Q: How can a small protein grip a surface that mixes greasy side chains, charged groups and exposed backbone? That is the problem at this site on an alpha/beta hydrolase fold-3 domain-containing protein from Lactobacillus.

The target: MNYQEQLNELKKSDMRDDVEVKFVPGKHEDGWLSDDTRTELQNMFAHNPMFQNMDHKQDKPAKAPKISIQAFRDGMGAKHKNVAKHELIIDNTILNGSVTCRTYVREDLKDEVLPAMIYVHGGAFYGGSMMAVDDIARAFADFGPYRVFNLEYSLAPEHPFPTALLECYSSLKYLHDNAAMLKLDPDKFYMSGDSAGGNLTAGTAYLDHAIFHTDFLTRIVLYYPDVTEVRDQRKELADTNSYTFKEMENELKALADFFSSDELAGTVYRNGHAQEEHLISILNADHLEEMPPTEVIVGEFDPLRGQGEAFIKKLHDLNVETHYIRYNGMSHAFLDSLGYYPQAEDSIQEAVKFLNK

The starting 81-residue minibinder: GDIFIELEGLDFIQLFIFAFFAFRGLLYRLEEEDEDDDDDDEEAIEKKLSKIRSFLEKLFEDIDEDDLEELMRTFRKIMRS

Here is the predicted structure of the unmutated complex.
Amino acid sequence: MNYQEQLNELKKSDMRDDVEVKFVPGKHEDGWLSDDTRTELQNMFAHNPMFQNMDHKQDKPAKAPKISIQAFRDGMGAKHKNVAKHELIIDNTILNGSVTCRTYVREDLKDEVLPAMIYVHGGAFYGGSMMAVDDIARAFADFGPYRVFNLEYSLAPEHPFPTALLECYSSLKYLHDNAAMLKLDPDKFYMSGDSAGGNLTAGTAYLDHAIFHTDFLTRIVLYYPDVTEVRDQRKELADTNSYTFKEMENELKALADFFSSDELAGTVYRNGHAQEEHLISILNADHLEEMPPTEVIVGEFDPLRGQGEAFIKKLHDLNVETHYIRYNGMSHAFLDSLGYYPQAEDSIQEAVKFLNK
Amino acid sequence: GDIFIELEGLDFIQLFIFAFFAFRGLLYRLEEEDEDDDDDDEEAIEKKLSKIRSFLEKLFEDIDEDDLEELMRTFRKIMRS
């Protein structure tokens, strides 16, 4: 089944309780990997001698390794390509003299008033870039259609919490205050982000609706968001004992264990603030009934699936308008592979459908 | 200058997973360069492995040579599969 055939099949979905499930094309039950995800996990684990000895291996490095943050940033990324069908006008600018931003609008709509869409990249708060998500931003600008604002926010450890969050909110405020000049519909302001960018998106919406009561954002979409740094919650929400596995169960559990044990973001982003800080661990925040309509999108085997599920269920139980989509056969960060993983493209179409309501 | 962060509590499998995510983008960029090359044999693989080694040496401060060679053996198997 080629890419387009898979994309067409993904237009169908099943509702299971309050979850919209997108099955792996050609598979109609939980637990199967997509061919793309299987290949990635085989590269990560099946050719790894260290993993083959897992049942008897408890070796650790003699000393905890030190990593270069800049080398990590330089090595990050995924294969992606442009899926936009219209020509786009794309510019780089600086919002309010402080936040670097890449802007995207369809050329044939350049003079029209359009909804605003702010995009916030992932990368665990210490990596990623607006260029890593350039094709995602193009897709939102084309599919919406939207005027898209892709933020290059300041990274930890140079700029720990709350710098990035305040940059996101100040960018939102600047765009809304200047909506007429920028040809933005002031009643249609949207925001989305992936992983750590999902955290920043949720935090920005929380500042907007629950703290400052500016109510600029009308809808948000969170891709596999990181919503808690509380260690016990991260471990509990990464538990896969209830999951169905048709293949590669040990490898998927090792990935979940890695993400639940990783404390690097807590070391450099949180930087001494409490794990329970509501603007870091948004899952624990008060006044979540004030959040705008929210969609959460996760992969079946994403280690952050449980966090996204817990967050959207909490909003639902507080009578916030919610939508929850699970892409079966996907692991962490599947949106990064836009144009190669049909699920990534389908998820942007679903996000636009939710945002345009 | 450089900002180095200590990774505590990771076993070797977790360290490999971290390293894999740290240079996934480099692997894609090396793959794109290969599309322009006429040669996909041993010489092309060794060129990529040399770049991977250089990156790992930049990523990890003072990595033990035996640990580095274990990572490199794993990446060699990946590049050949």
């Amino acid at each position: 089944m080629n890419y387009q055939e898979q994309l067409n099949e993904l237009k169908k979905s099943d509702m299971r309780d309050d979850v919209e499930v997108k099955f792996v094309p050609g598979k109609h039950e939980d637990g199967w990997l997509s061919d793309d995800t299987r290949t990635e996990l085989q590269n990560m684990f099946a050719h790894n001698p260290m993993f083959q000895n897992m049942d008897h291996k408890q070796d650790k490095p003699a000393k905890a390794p030190k990593i270069s943050i800049q080398a990590f940033r330089d090595g990050m990324g995924a294969k992606h390509k442009n899926v936009a069908k219209h020509e786009l006008i794309i510019d780089n600018t600086i919002l309010n003299g402080s936040v670097t931003c890449r802007t995207y609008v369809r050329e044939d709509l350049k003079d029209e008033v359009l909804p605003a869409m702010i995009y916030v990249h992932g990368g665990a708060f210490y990596g990623g870039s607006m260029m890593a998500v350039d094709d995602i931003a193009r897709a939102f600008a084309d599919f919406g259609p939207y005027r898209v604002f892709n933020l290059e926010y300041s990274l930890a450890p140079e700029h720990p919490f709350p710098t990035a969050l305040l940059e996101c909110y100040s960018s939102l405020k600047y765009l809304h205050d200047n909506a007429a000049m920028l040809k933005l519909d002031p009643d249609k302001f949207y925001m989305s982000g992936d992983s750590a960018g999902g955290n920043l998106t949720a935090g920005t919406a929380y500042l907007d609706h629950a703290i400052f009561h500016t109510d600029f954002l009308t809808r948000i979409v969170l891709y596999y968001p990181d919503v808690t740094e509380v260690r016990d919650q991260r471990k509990e929400l990464a538990d896969t004992n209830s999951y169905t596995f048709k293949e590669m169960e040990n490898e998927l559990k090792a990935l979940a264990d890695f993400f639940s044990s990783d404390e690097l973001a807590g070391t450099v982003y949180r930087n001494g603030h409490a794990q329970e800080e509501h603007l870091i661990s948004i899952l624990n925040a008060d006044h979540l009934e004030e959040m705008p309509p929210t969609e959460v999108i996760v992969g079946e085997f994403d280690p952050l699936r449980g966090q996204g599920e817990a967050f959207i269920k909490k909003l639902h139980d507080l009578n916030v308008e919610t939508h929850y989509i699970r892409y079966n056969g996907m692991s962490h960060a599947f949106l990064d592979s836009l144009g190669y993983y049909p699920q990534a493209e389908d998820s942007i179409q679903e996000a636009v459908k939710f945002l345009n309501k | 200058g450089d900002i180095f962060i200590e990774l505590e509590g990771l076993d070797f499998i977790q360290l490999f997973i971290f390293a894999f995510f740290a240079f996934r983008g480099l692997l894609y960029r090396l793959e794109e360069e290969d599309e322009d090359d006429d040669d996909d044999d041993e010489e092309a693989i060794e060129k990529k492995l040399s770049k991977i080694r250089s990156f790992l040496e930049k990523l990890f401060e003072d990595i033990d040579e035996d640990d580095l060679e274990e990572l490199m053996r794993t990446f060699r198997k990946i590049m050949r599969s």

A: In general, it must cover the nonpolar patches while giving buried polar groups hydrogen-bond partners. Every structure and outcome here is a computed prediction, and none is an experimental measurement.

Q: The starting design is our reference until a variant outranks it. Phe23, in the binder's first helix, only grazes target Gly75. What does Phe23→Thr do?

A: It ranks far better and becomes the reference. Threonine also just grazes Gly75, while binder Asp2 gains contacts with target Ser68 and the Gln70 backbone, and binder Leu15 meets target Pro61. Shedding a large, underused ring may help the binder settle, but the local contacts do not explain so large a gain.

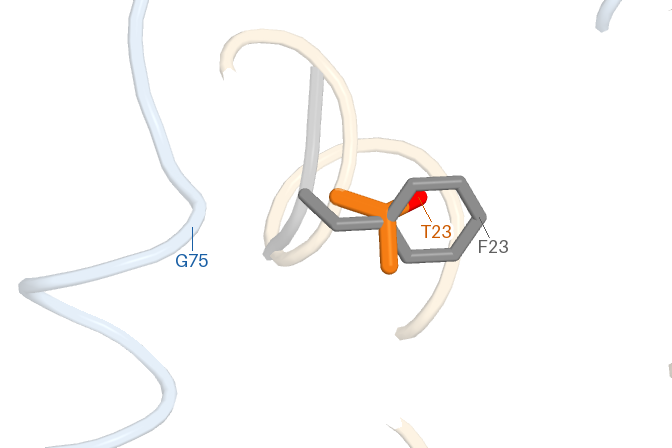
Phe23→Thr beside target Gly75, with the old side chain gray, the new one orange and the target blue. These views use one predicted model apiece and draw its polar contacts as dashes; the text counts only contacts that most of the models share.

Q: Ile17, in the same helix, rests against target Met44, Phe45 and Phe258. How does Ile17→Tyr fare?

A: It is predicted to destabilize the complex, so isoleucine stays. Tyrosine keeps target Phe45 and Phe258 and trades Met44 for Phe51 and Ala254, while binder Leu26 loses its backbone hydrogen bond to target Gly75. The bulkier ring may nudge the helix out of place.

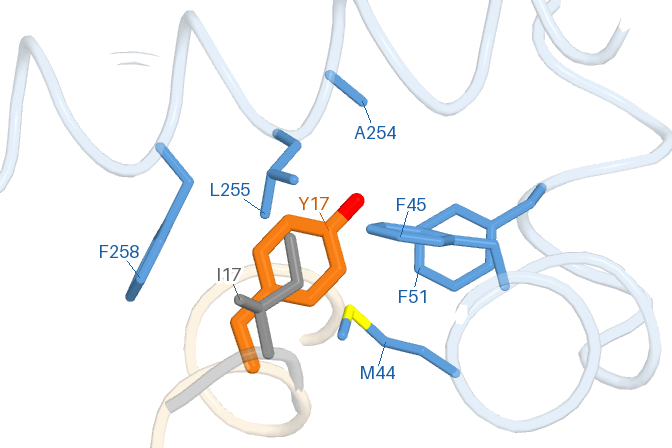
Ile17→Tyr among target Met44, Phe45, Phe51, Ala254 and Phe258.

Q: Binder loop residue Asp11 brushes target Asp59, Lys60 and Pro61. What about Asp11→Thr?

A: It is predicted to be neutral and is not kept. Threonine hydrogen-bonds to Asp59 and nearby backbone bonds rearrange, but binder Phe12 and Leu15 lose target Pro61. The gains and losses may cancel.

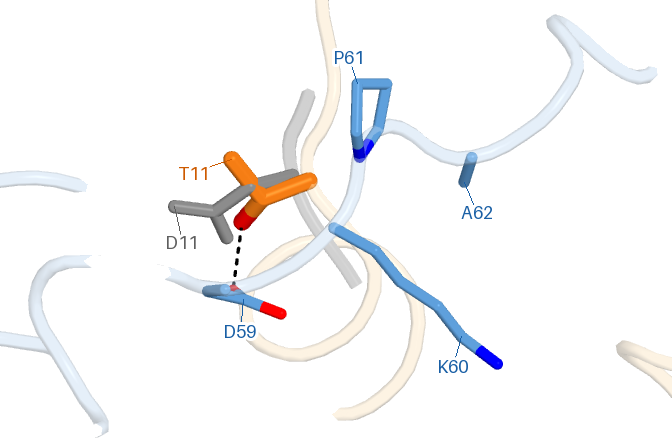
Asp11→Thr near target Asp59, Lys60, Pro61 and Ala62.

Q: Gln14, in the binder's first helix, lies against target Phe258. What comes of Gln14→Arg?

A: It ranks about the same, so the reference stands. Arginine keeps that contact, adding a salt bridge to target Asp257 and a hydrogen bond to Ser261. The cost of stripping water from these groups may offset the new bonds.

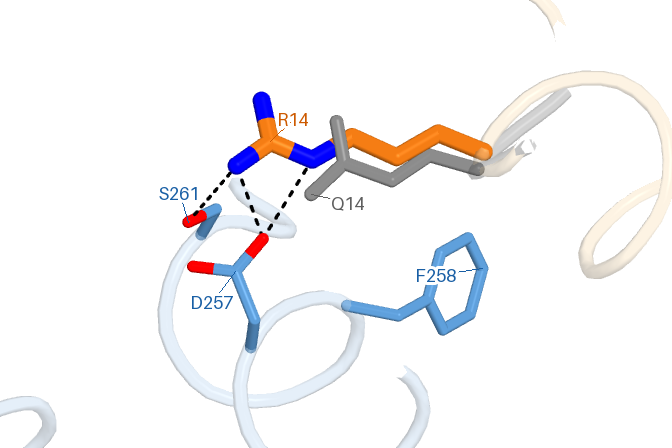
Gln14→Arg with target Asp257, Phe258 and Ser261.

Q: Phe55, in the binder's second helix, sits on target Ala71 and Gly75. What happens with Phe55→His?

A: It is computed to be favorable, and His55 joins Thr23 in the reference. Histidine touches both residues only lightly, while binder Arg24 gains a hydrogen bond to the backbone of target Gly77. A smaller, more polar ring may let the neighboring helix seat better.

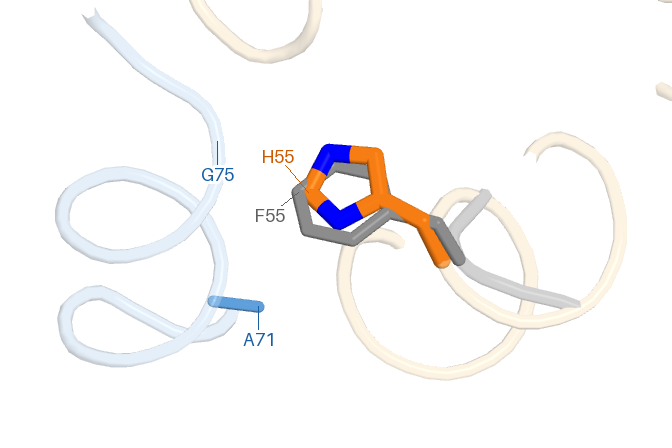
Phe55→His beside target Ala71 and Gly75.

Q: Lys58, in that same binder helix, scarcely reaches target Ser68 and Ala71. And Lys58→Arg?

A: The substitution is predicted to be neutral, and lysine remains. Arginine leans on Ala71 and forms a salt bridge with target Asp74, but competition from water may leave that pairing worth little.

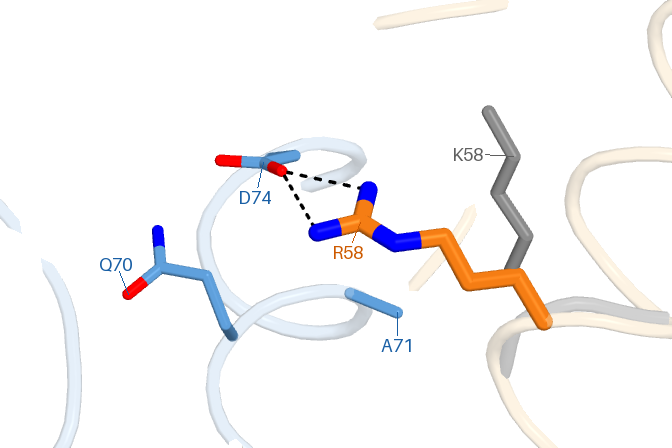
Lys58→Arg near target Gln70, Ala71 and Asp74.

Q: Phe21, in the binder's first helix, nestles among target Met44, Leu255, Phe258 and Phe259. How does Phe21→Lys compare?

A: It ranks about level with the reference and is not adopted. Lysine retains only Phe258. Losing that much nonpolar packing would normally be costly, so the contacts do not explain this tolerance.

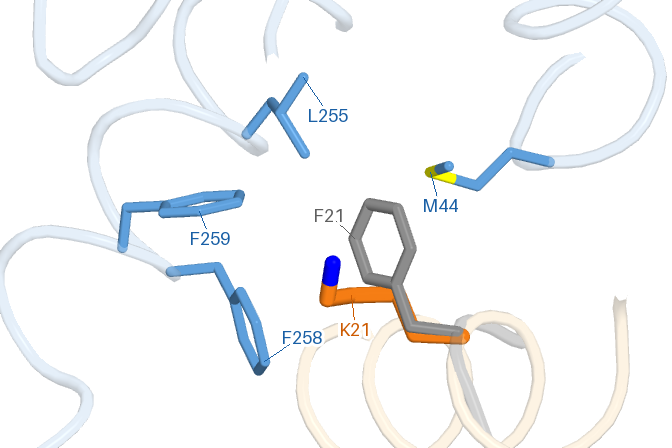
Phe21→Lys among target Met44, Leu255, Phe258 and Phe259.

Q: Ile13, earlier in that helix, touches target Phe51 and His56. What does Ile13→Leu bring?

A: It is computed to be neutral, so isoleucine stays. Leucine keeps target Phe51 and exchanges His56 for Phe45 and Met54, probably a comparable fit for an equally sized side chain.

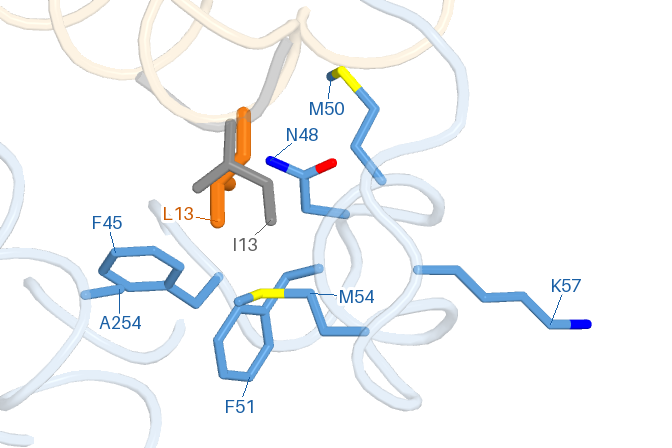
Ile13→Leu with target Phe45, Phe51 and Met54.

Q: Binder Phe18, also in the first helix, contacts target Ile67, Phe72, Phe258 and Leu264. What about Phe18→Ile?

A: It ranks much the same, leaving the reference unchanged. Isoleucine holds all but Leu264. Binder Leu7 loses its backbone bond to target Pro65, while binder His55 settles onto target Ala71. A smaller hydrophobic group seems sufficient here.

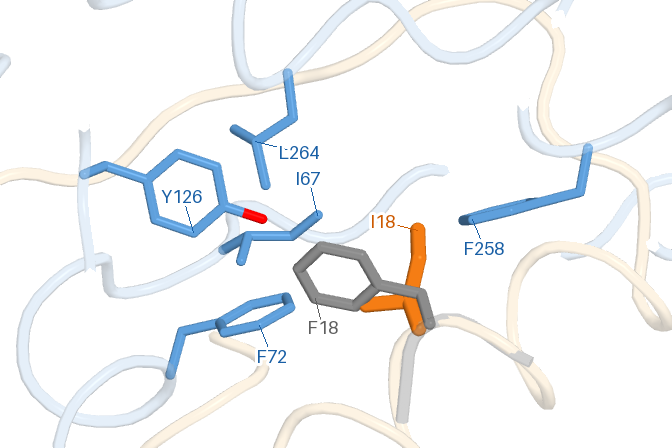
Phe18→Ile among target Ile67, Phe72, Phe258 and Leu264.

Q: Ile78, in the binder's third helix, rests on target Asn43. How does Ile78→Val do?

A: It is predicted to be neutral and is set aside. Valine touches target Asn43 and Ala46, while binder Thr74 loses its packing against target Asn48, perhaps an even exchange.

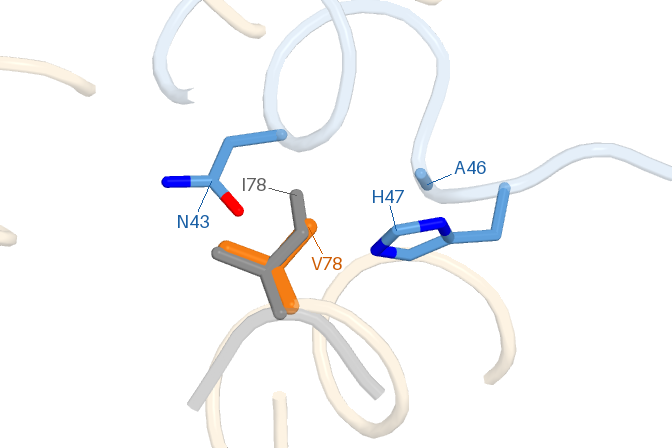
Ile78→Val near target Asn43, Ala46 and His47.

Q: Glu70, in the same binder helix, lies against target Met50. What follows from Glu70→Gln?

A: The variant ranks about the same, and glutamate stays. Glutamine only skims Met50, and binder Phe12 loses target Asp59 and Lys60. The glutamate has no salt bridge to the target, which may be why its charge is dispensable.

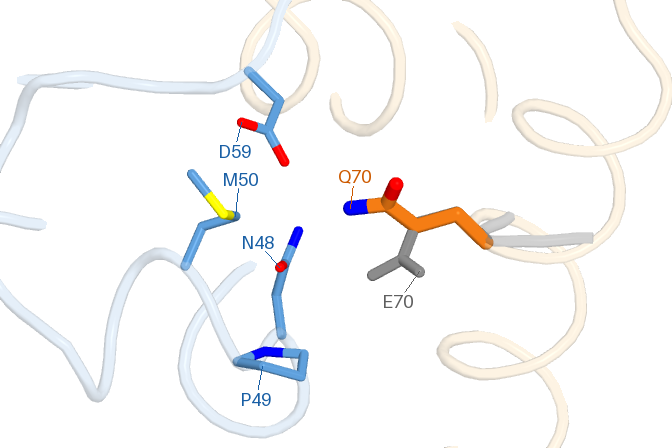
Glu70→Gln with target Asn48, Pro49, Met50 and Asp59.

Q: Binder loop residue Glu61 touches target Lys66, and their backbones share a hydrogen bond. What does Glu61→Leu do?

A: It is computed to be neutral and is not carried forward. Leucine preserves both interactions, suggesting that backbone placement matters more here than charge.

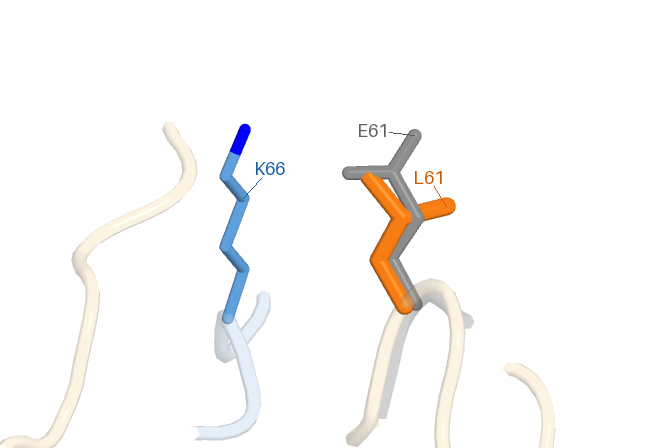
Glu61→Leu beside target Lys66.

Q: Phe4, on the binder's strand, lies across target Ile67 and Ser68. And Phe4→Ile?

A: It ranks roughly level, so phenylalanine remains. Isoleucine keeps both and adds target Lys66. Binder Leu10 and Asp64 gain bonds to target Lys63, but binder Phe12 and Leu15 slip off target Pro61. The contacts seem redistributed without net benefit.

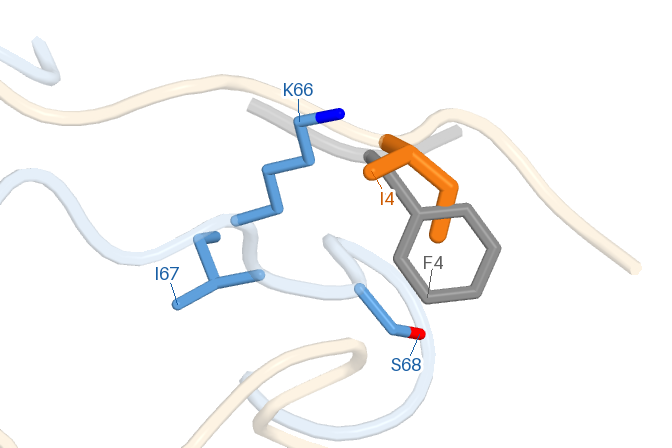
Phe4→Ile along target Lys66, Ile67 and Ser68.

Q: Returning to binder Ile78 and its contact with target Asn43, what about Ile78→Tyr?

A: It is predicted to be neutral, and the reference holds. Tyrosine still meets Asn43, while binder Phe21 loses target Met44. With valine and tyrosine both tolerated, size appears to matter little at this position.

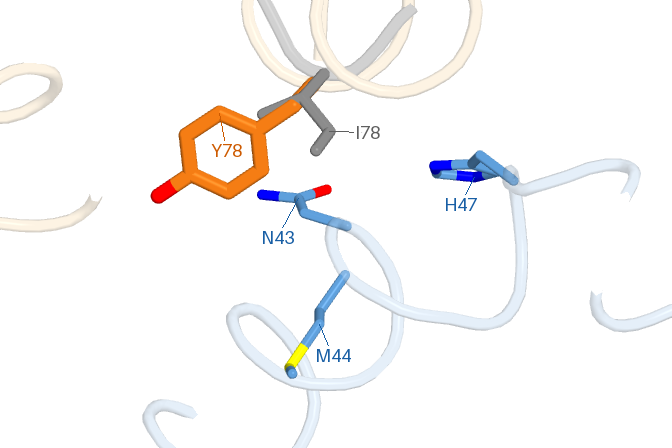
Ile78→Tyr near target Asn43, Met44 and His47.

Q: Phe12, in the binder's first helix, leans on target Asp59, Lys60 and Pro61. How does Phe12→Ile fare?

A: It ranks about the same and is not kept. Isoleucine trades target Lys60 for Met50 and makes a backbone bond with Asp59. Binder Phe16 and Phe20 gain contacts, while binder Asp67 loses its bond to target Ala62. This target loop may adapt to either hydrophobic shape.

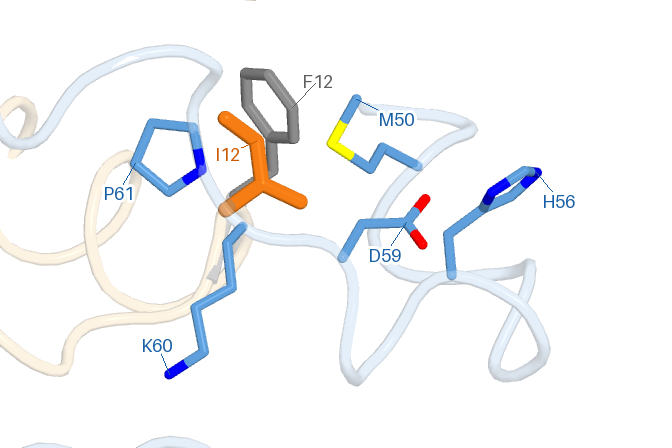
Phe12→Ile with target Met50, Asp59, Lys60 and Pro61.

Q: Which design ranks best overall?

A: The one carrying Phe23→Thr + Phe55→His. It ranks far better than the start, and its interface is predicted with confidence.

Its sequence: GDIFIELEGLDFIQLFIFAFFATRGLLYRLEEEDEDDDDDDEEAIEKKLSKIRSHLEKLFEDIDEDDLEELMRTFRKIMRS

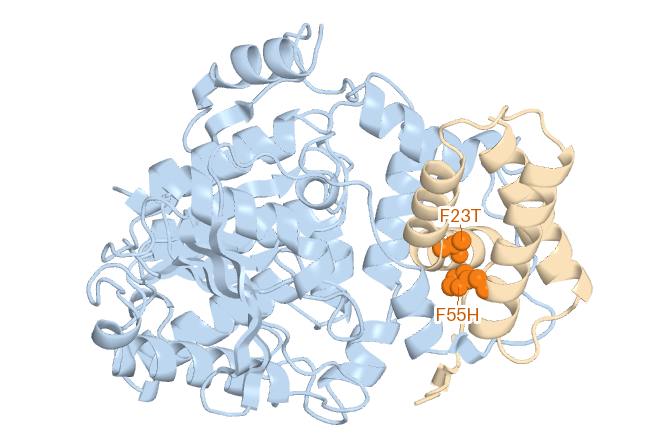
The whole complex, with the target pale blue, the binder pale orange, and binder Thr23 and His55 as orange spheres.

Q: What does this target want from a binder?

A: The predictions favor a hydrophobic helix face, with binder Ile17, Phe18 and Phe21 gathered around target Phe258 and its nonpolar neighbors. Position 17 prefers isoleucine to the larger tyrosine, whereas 18 accepts isoleucine and 21 even lysine. Binder positions 12 and 13 accept the other hydrophobic shapes tried.

Backbone hydrogen bonds from binder Ile3, Ile5, Leu7, Leu59 and Glu61 hold the target stretch from Pro65 to Ile69. Binder Arg24 pairs with target Glu40 and Asp336, and binder Glu31 with target Lys79, though no variant tests those charges.

Above all, the predictions favor smaller, more polar side chains near target Gly75: threonine at binder position 23 and histidine at 55. They argue against phenylalanine at those positions and tyrosine at 17, and show no clear reward for extra salt bridges from 14 or 58.